Student: How does a small helical protein hold on to a surface where greasy and aromatic side chains are mixed with charged ones? The target is a cyclic nucleotide-binding domain-containing protein from Calditrichota.

The target sequence: MTVKEVLSKHPFFKEFNDSQLNRIAEGSSFIQFNAGQFIFKEGEDARQFYLILNGMVSLEVHVPNRGPVNIERIDAQDVLGWSWLYPPHRWHFDARAEEEITALNIDGKFLLKMIEEDHEIGFNVMRRIAMVMEHRLQSTRLKLMQVYDIYKEPVLERQKWQSLL

The starting minibinder, 90 residues long: MEEEEEEIIEILKKLYKIEKEETSIALDIAKELIENKDDEEAKKIAKKLLDAIKSGAKILVIASKIFPEYFEEVEDLLDEVEEVIEELTS

Predicted starting complex, target first:
Amino acid sequence: MTVKEVLSKHPFFKEFNDSQLNRIAEGSSFIQFNAGQFIFKEGEDARQFYLILNGMVSLEVHVPNRGPVNIERIDAQDVLGWSWLYPPHRWHFDARAEEEITALNIDGKFLLKMIEEDHEIGFNVMRRIAMVMEHRLQSTRLKLMQVYDIYKEPVLERQKWQSLL
Amino acid sequence: MEEEEEEIIEILKKLYKIEKEETSIALDIAKELIENKDDEEAKKIAKKLLDAIKSGAKILVIASKIFPEYFEEVEDLLDEVEEVIEELTS
């Protein structure tokens, strides 16, 4: 399949017209990642927008002395990375391939320039990104609540265990 | 046991910072979507995003009050979120 054909079939771009898709295709290329490979890491420059075509991505935060904490899994038909859109254009998470990944790589600076030049493209992208962000906020919040509940509850249980030891 | 508590606090610090920063960015996006008054689909999406933002902001406020040594107060953020939501519904 060509880049253009992949774009036209991807749910994120289904409301885009042929001219818009041709422009996006000019900044796009196929890419693969091996299982275990980092697609990007927190703090790195956010320069790419990924459409996941096959495989599973683990979106993680790295915690010193603990290791990775999984926030969300991202699979085929979904998108990866929106941090290229807003300053400071830096990734907030690590993205790690849980299995072999096939993706379409769209240059973030190219896409950002299109958004700034064409208000229709800009609003279409904004609507789709807002849906991604809504889901991401829910996932991060859920993890925050889970960790908070562990902190609150285990204090009492740890006191019990400590007194028995 | 101090080591486990430190790990949990580090996770909370990380998640808190991320949630706070993303909430602020998401609010900017919601405001931009609202500015297009003729797009009912955009308004619907903005409302869903604002609901998620409000829920997250409440959790940030709670965390900042329980752990003031580690987290900066964010009550102004919740006030801003509620003002934007009020504008949408008026």
């Amino acid at each position: 399949m060509t880049v253009k054909e992949v774009l036209s079939k991807h749910p994120f771009f289904k409301e885009f017209n042929d001219s818009q898709l041709n422009r996006i295709a000019e900044g796009s290329s196929f890419i693969q990642f091996n299982a275990g490979q980092f697609i990007f890491k927190e703090g790195e420059d956010a320069r790419q927008f990924y459409l996941i075509l096959n495989g599973m991505v683990s979106l993680e935060v790295h915690v010193p002395n603990r290791g990775p904490v999984n926030i969300e899994r991202i699979d085929a038909q979904d998108v990866l990375g929106w941090s290229w859109l807003y300053p400071p254009h830096r990734w907030h998470f690590d993205a790690r391939a849980e299995e072999e990944i096939t993706a379409l790589n769209i240059d973030g600076k190219f896409l950002l320039k299109m958004i700034e030049e064409d208000h229709e493209i800009g609003f279409n992208v904004m609507r789709r990104i807002a849906m991604v962000m809504e889901h991401r906020l829910q996932s991060t919040r859920l993890k925050l609540m889970q960790v908070y509940d562990i902190y609150k509850e285990p204090v009492l249980e740890r006191q019990k265990w400590q007194s028995l030891l | 046991m101090e080591e486990e508590e430190e790990e949990i606090i580090e996770i909370l610090k990380k998640l808190y910072k991320i949630e706070k920063e993303e909430t602020s960015i998401a609010l900017d996006i919601a405001k931009e979507l609202i500015e297009n008054k003729d797009d009912e689909e955009a308004k619907k999406i903005a409302k869903k995003l604002l609901d998620a933002i409000k829920s997250g902001a409440k959790i940030l406020v709670i965390a900042s009050k329980i752990f003031p040594e580690y987290f900066e107060e964010v009550e102004d953020l919740l006030d801003e979120v509620e003002e934007v939501i009020e504008e949408l519904t008026s």

Tutor: It has to cover the nonpolar atoms while leaving polar groups a partner or access to water. Here two binder helices lie across the site. All the structures and binding outcomes we discuss come from computation, and none is a measurement.

Student: The first trial is S55Y. The binder's S55, in helix 2, hydrogen-bonds to the target's R141. What happens?

Tutor: Predicted affinity is lower, so the starting design remains the incumbent, our best so far. Tyrosine rests against R141 without the hydrogen bond, apparently a poor exchange.

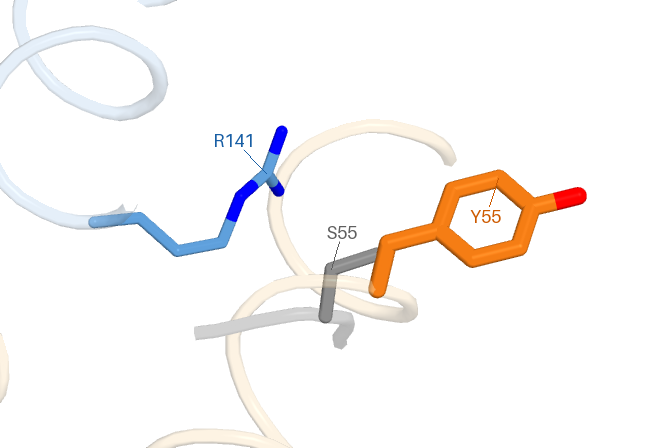
S55Y beside target R141, with the old side chain gray, the new one orange and target residues blue. These views use one predicted model apiece and draw its polar contacts as dashes; the description keeps to bonds found in a majority of the models.

Student: What about I45V? This helix 2 isoleucine touches the target's R127 and M131.

Tutor: Predicted affinity is essentially unchanged, and the incumbent stays. Valine keeps R127 but loses M131, suggesting that this contact matters little.

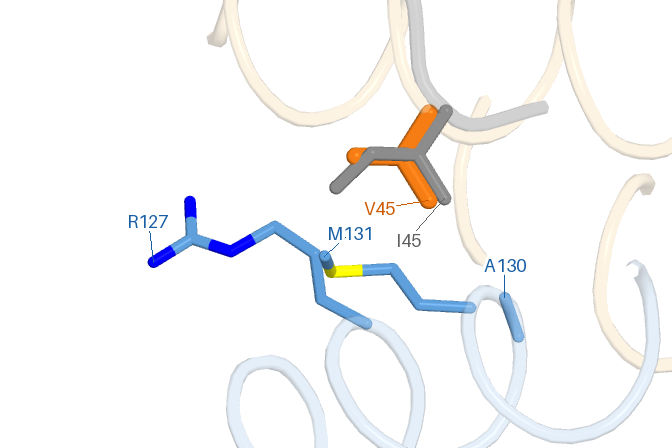
I45V with target R127, A130 and M131.

Student: In helix 1, E22 lies against the target's W82 and F93 and hydrogen-bonds to its H92. How does E22D fare?

Tutor: There is no clear predicted change, so E22 stays. Aspartate gives up F93 but retains W82 and the hydrogen bond, which may be enough.

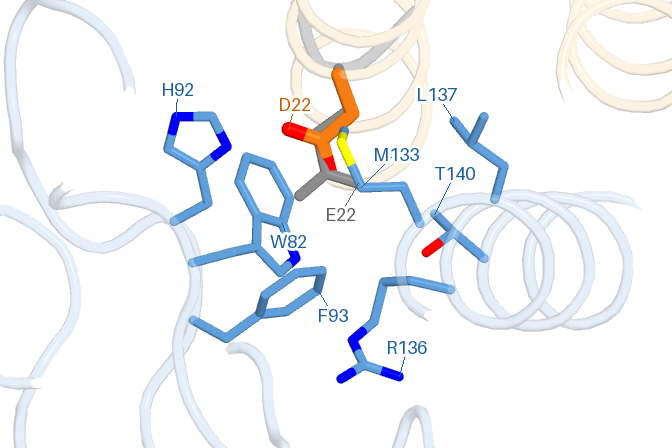
E22D among target W82, H92, F93 and their neighbors.

Student: Next, K14H with L33R, both in helix 1. K14 forms a salt bridge with the target's E42, touches its V61 and hydrogen-bonds to its H62 backbone. L33 sits against the target's F123, M126 and R127.

Tutor: The pair brings a large predicted loss and is dropped. The binder has no reliable modelled placement, so there are no new contacts to read. Histidine is shorter than lysine and usually neutral, while arginine brings charge to a greasy patch. Either could be responsible.

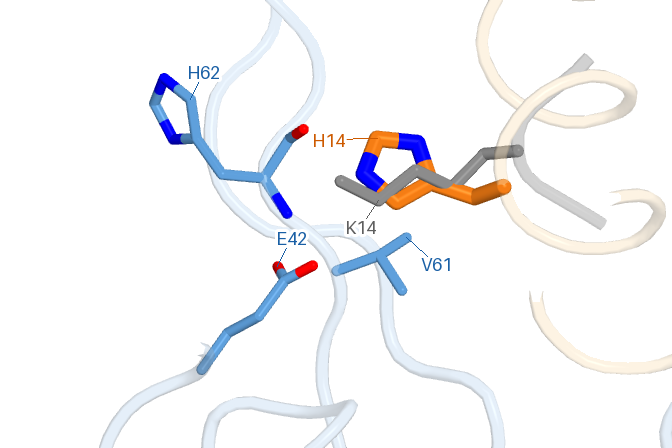
K14H with target E42, V61 and H62.

Student: And A26L, where a helix 1 alanine touches the target's M133?

Tutor: Predicted affinity is much lower, and alanine stays. Again the arrangement of the complex is uncertain. Leucine may simply be too large for the space beside M133.

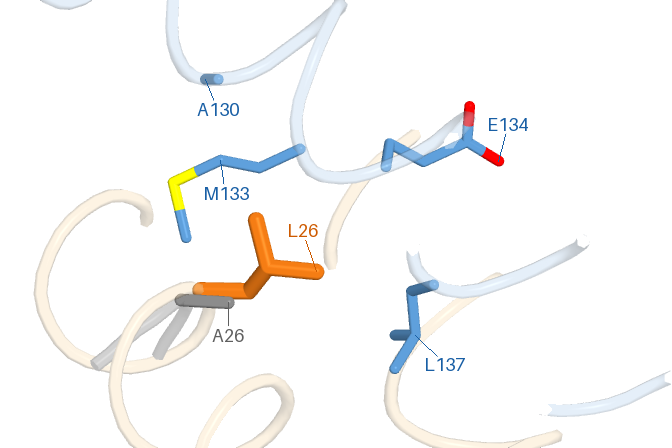
A26L with target A130, M133, E134 and L137.

Student: E21R reverses a charge in helix 1, where the glutamate leans on the target's H92.

Tutor: Predicted affinity holds about level, so the swap is not kept. Arginine also leans on H92, and elsewhere the binder's E4 pairs with the target's R158. The sign of the charge at 21 seems to matter little.

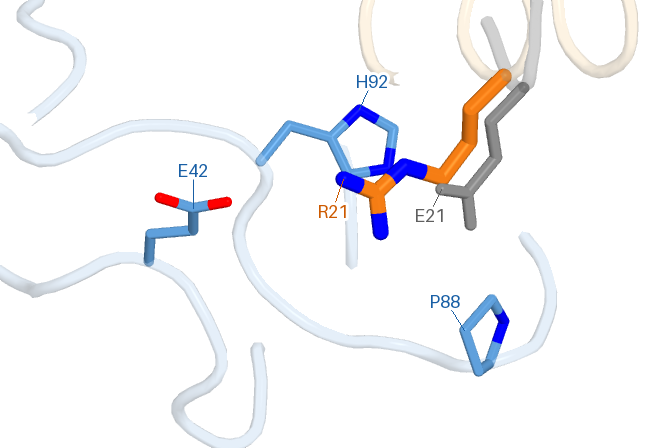
E21R with target E42, P88 and H92.

Student: What does N36F do? N36, at the end of helix 1, touches only the target's F123.

Tutor: It gives a predicted gain and becomes the incumbent. The ring reaches the target's I115, H119, G122, F123 and M126, probably covering nonpolar surface that asparagine leaves open. The binder's E32 and K37 also settle against this patch, and its E22 gains a hydrogen bond to the target's T140.

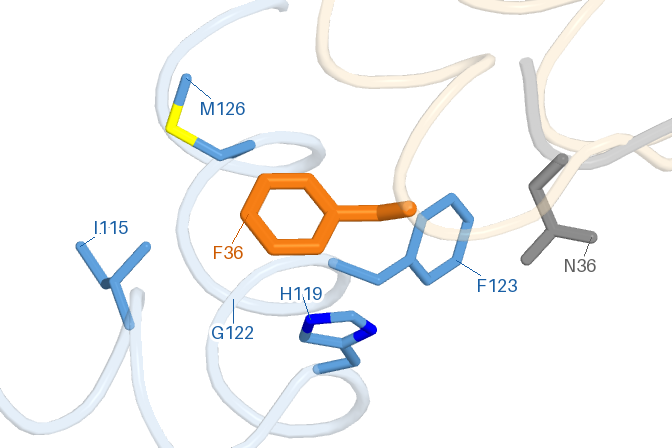
N36F with target I115, H119, G122, F123 and M126, the old binder laid onto the new pose.

Student: The binder's A42, in helix 2, also touches the target's F123. How about A42E?

Tutor: The predicted loss is large, so A42 remains. Glutamate still touches F123 and forms a salt bridge with the target's R127, but the binder's K14, E19 and I29 each lose a contact. A bigger, charged group here may shift the binder at a cost the bridge cannot repay.

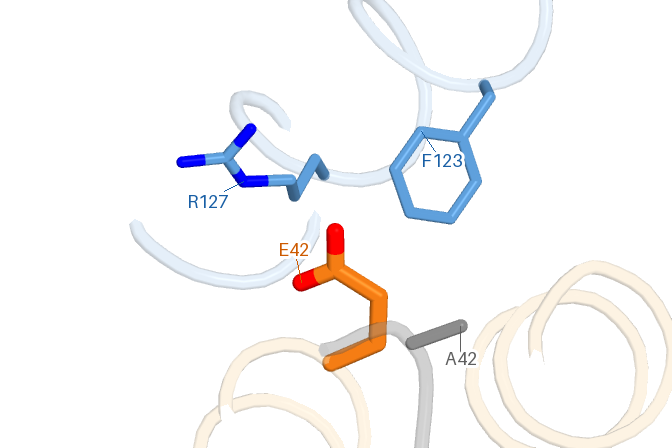
A42E with target F123 and R127.

Student: Now F36V, replacing the binder ring that spans the target's I115, H119, G122, F123 and M126.

Tutor: Predicted affinity is far lower, and F36 stays. Valine reaches only F123, as asparagine does, and the binder's E32 and K37 lose their contacts with the patch. Being hydrophobic is evidently insufficient, and the position seems to need the ring's size.

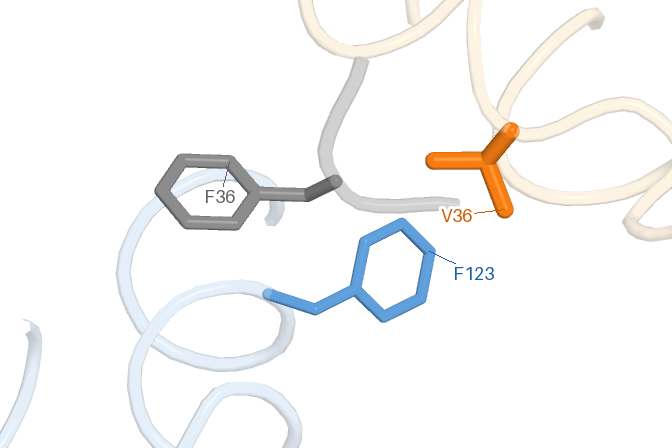
F36V with target F123, the old binder laid onto the new pose.

Student: In the incumbent, I18 of helix 1 meets the target's F93 and T140. What follows from I18Q?

Tutor: A predicted loss, so isoleucine is retained. Glutamine touches the target's V61 and F93 and hydrogen-bonds to its E42 and H92 backbone. However, it leaves T140, and the binder's K14 loses its bond to the target's H62 backbone. The new bonds may not repay the cost of taking an amide out of water.

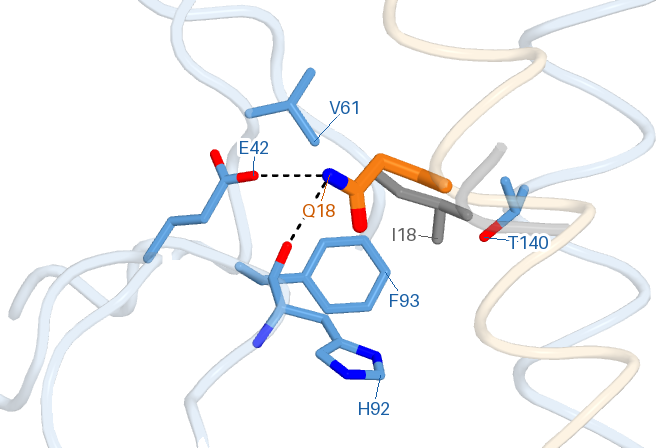
I18Q with target E42, V61, H92, F93 and T140.

Student: Then K48E. This helix 2 lysine lies against the target's E134 and forms a salt bridge with it.

Tutor: Predicted affinity is much higher, making this the new incumbent. Yet E48 now sits near E134, a like charge. Elsewhere, the binder's A52 meets E134 and its E4 hydrogen-bonds to the target's Q162. These contacts do not readily explain so large a change.

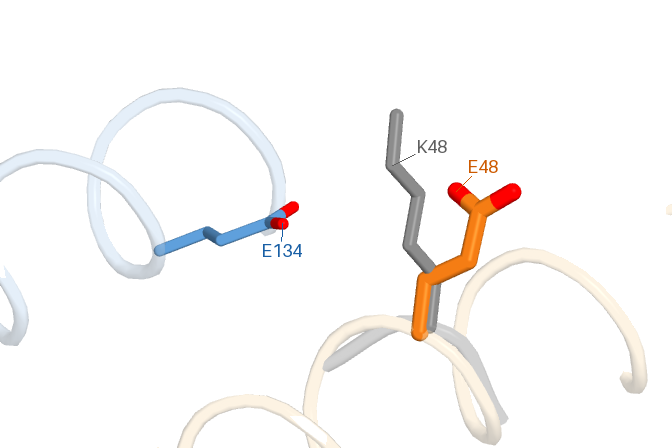
K48E with target E134.

Student: What of E19R with I59V? E19, in helix 1, touches the target's R141 and L144, with a salt bridge to R141. I59, in helix 2, touches the target's L144, M145 and Y148.

Tutor: Together they cause a large predicted loss, and neither is kept. R19 lies along the target's L137, T140 and L144 with no salt bridge. V59 touches R141, L144 and M145 but misses Y148. Both changes could hurt, and this trial cannot separate them.

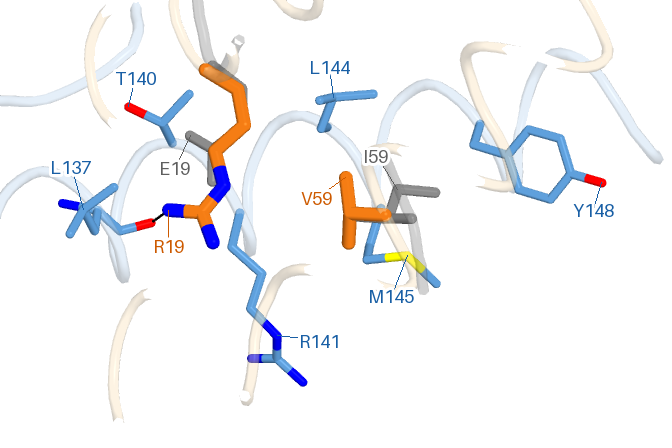
E19R and I59V with target L137, T140, R141, L144, M145 and Y148.

Student: L33A shortens the binder leucine that rests on the target's F123, M126 and R127. With what result?

Tutor: Predicted affinity is far lower, and the binder's position cannot be modelled with confidence. L33 stays. Alanine probably leaves a gap over the greasy patch. This lone swap shows that position 33 is sensitive, though it does not clear K14H in the earlier pair.

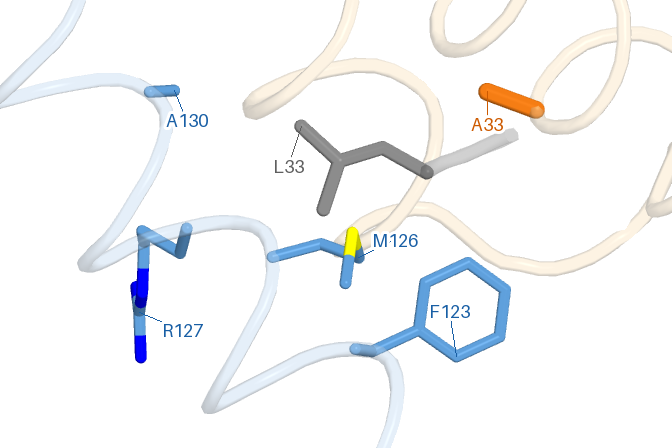
L33A with target F123, M126, R127 and A130.

Student: Consider E4R with I59F. E4, early in helix 1, hydrogen-bonds to the target's Q162, while I59 touches its L144, M145 and Y148.

Tutor: That is a large predicted loss, and the incumbent stands. R4 finds no lasting target partner, and F59 keeps L144 and M145 but not Y148. The binder's I18, E21 and E22 also lose some interactions. This trial alone cannot divide the blame.

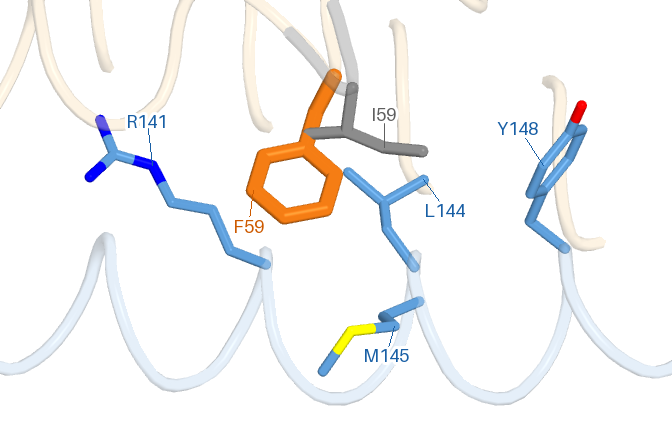
I59F with target R141, L144, M145 and Y148.

Student: And I59F alone, starting from the same contacts with the target's L144, M145 and Y148?

Tutor: Predicted affinity is lower, though less severely, and I59 stays. The ring touches the same residues, so the contacts do not explain the loss; its shape may fit less well. The comparison suggests that E4R adds harm of its own, perhaps by placing positive charge near the target's R158.

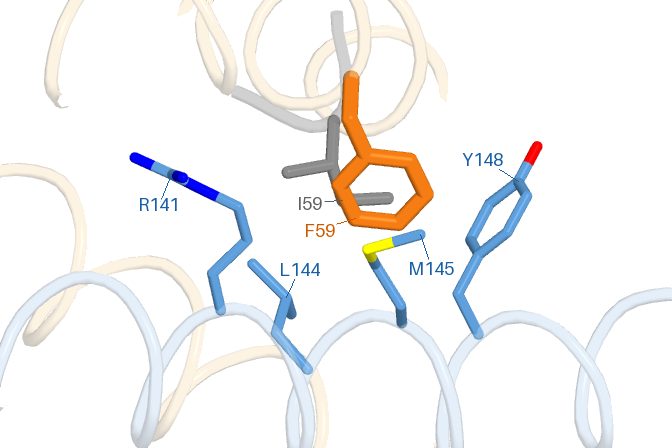
I59F with target R141, L144, M145 and Y148.

Student: E21D with I25V shortens two helix 1 side chains. E21 touches and hydrogen-bonds to the target's H92, and I25 lies against its W82, Y86 and M133.

Tutor: There is a predicted gain, and both swaps enter the incumbent. D21 touches H92 without the hydrogen bond, V25 keeps the same partners, and the binder's E19 gains a bond to the target's R141 backbone. Smaller side chains may let the helix settle better, but neither swap can be credited separately.

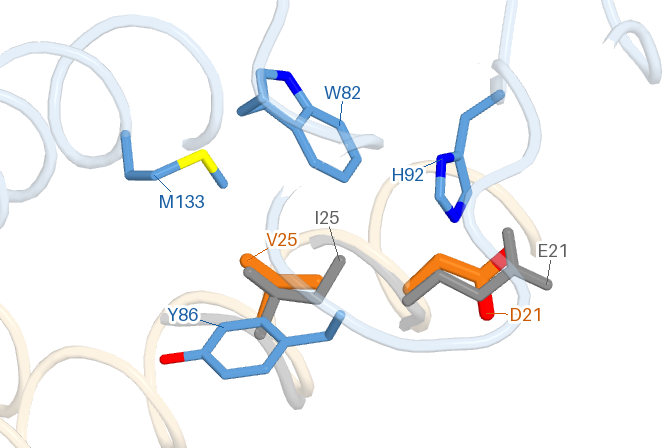
I25V and E21D with target W82, Y86, H92 and M133.

Student: What about S55R, replacing the binder serine that hydrogen-bonds to the target's R141?

Tutor: Predicted affinity is about the same, so serine remains. Arginine forms a salt bridge with the target's E134 but sits near the positive R141, and the effects may cancel. Unlike tyrosine, it finds a polar partner to replace the lost bond.

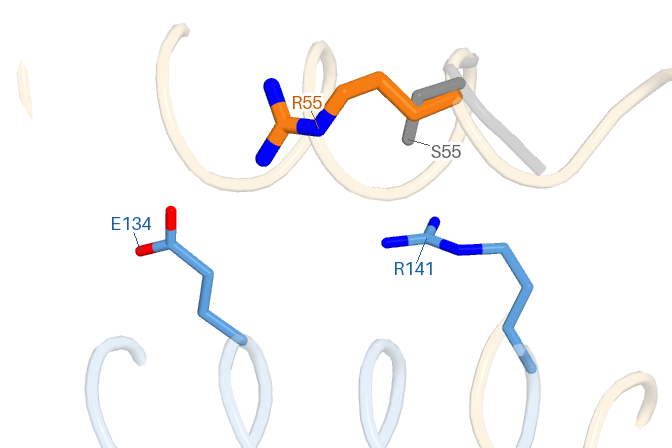
S55R with target E134 and R141.

Student: Which design is best overall?

Tutor: The one carrying E21D, I25V, N36F and K48E. Its predicted affinity is much higher than the starting design's, and its interface is modelled with confidence.

Its sequence: MEEEEEEIIEILKKLYKIEKDETSVALDIAKELIEFKDDEEAKKIAKELLDAIKSGAKILVIASKIFPEYFEEVEDLLDEVEEVIEELTS

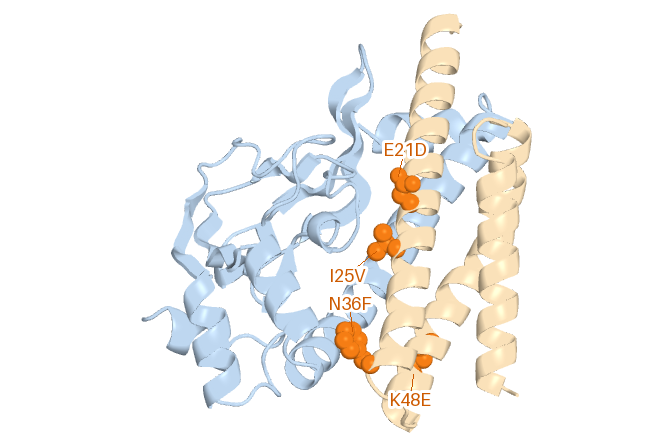
The final complex, with the target pale blue, the binder pale orange and side chains that differ from the start as orange spheres.

Student: So what does this target want from a binder?

Tutor: The predictions favor nonpolar side chains sized to each spot. Around the target's F123 and M126, that means a large ring at binder position 36, leucine at 33 and a small residue at 42. Beside the target's M133 they favor alanine at 26, with valine at 25 when paired with aspartate at 21. Isoleucine suits 18, against the target's F93, and 59, against its L144, M145 and Y148. The binder's I8, I11, L12, L15 and I29 also carry much of the modelled interface, though no swap tests them.

Among polar binder residues, the predictions favor glutamate at 48, for unclear reasons, and a side chain with a polar partner at 55. More tentatively, they support keeping E4, K14 and E19, which pair with the target's R158, E42 and R141. They argue against shrinking binder positions 33 or 36, enlarging 26 or 59, and putting polar groups at 18 or 42, even when those groups make new bonds.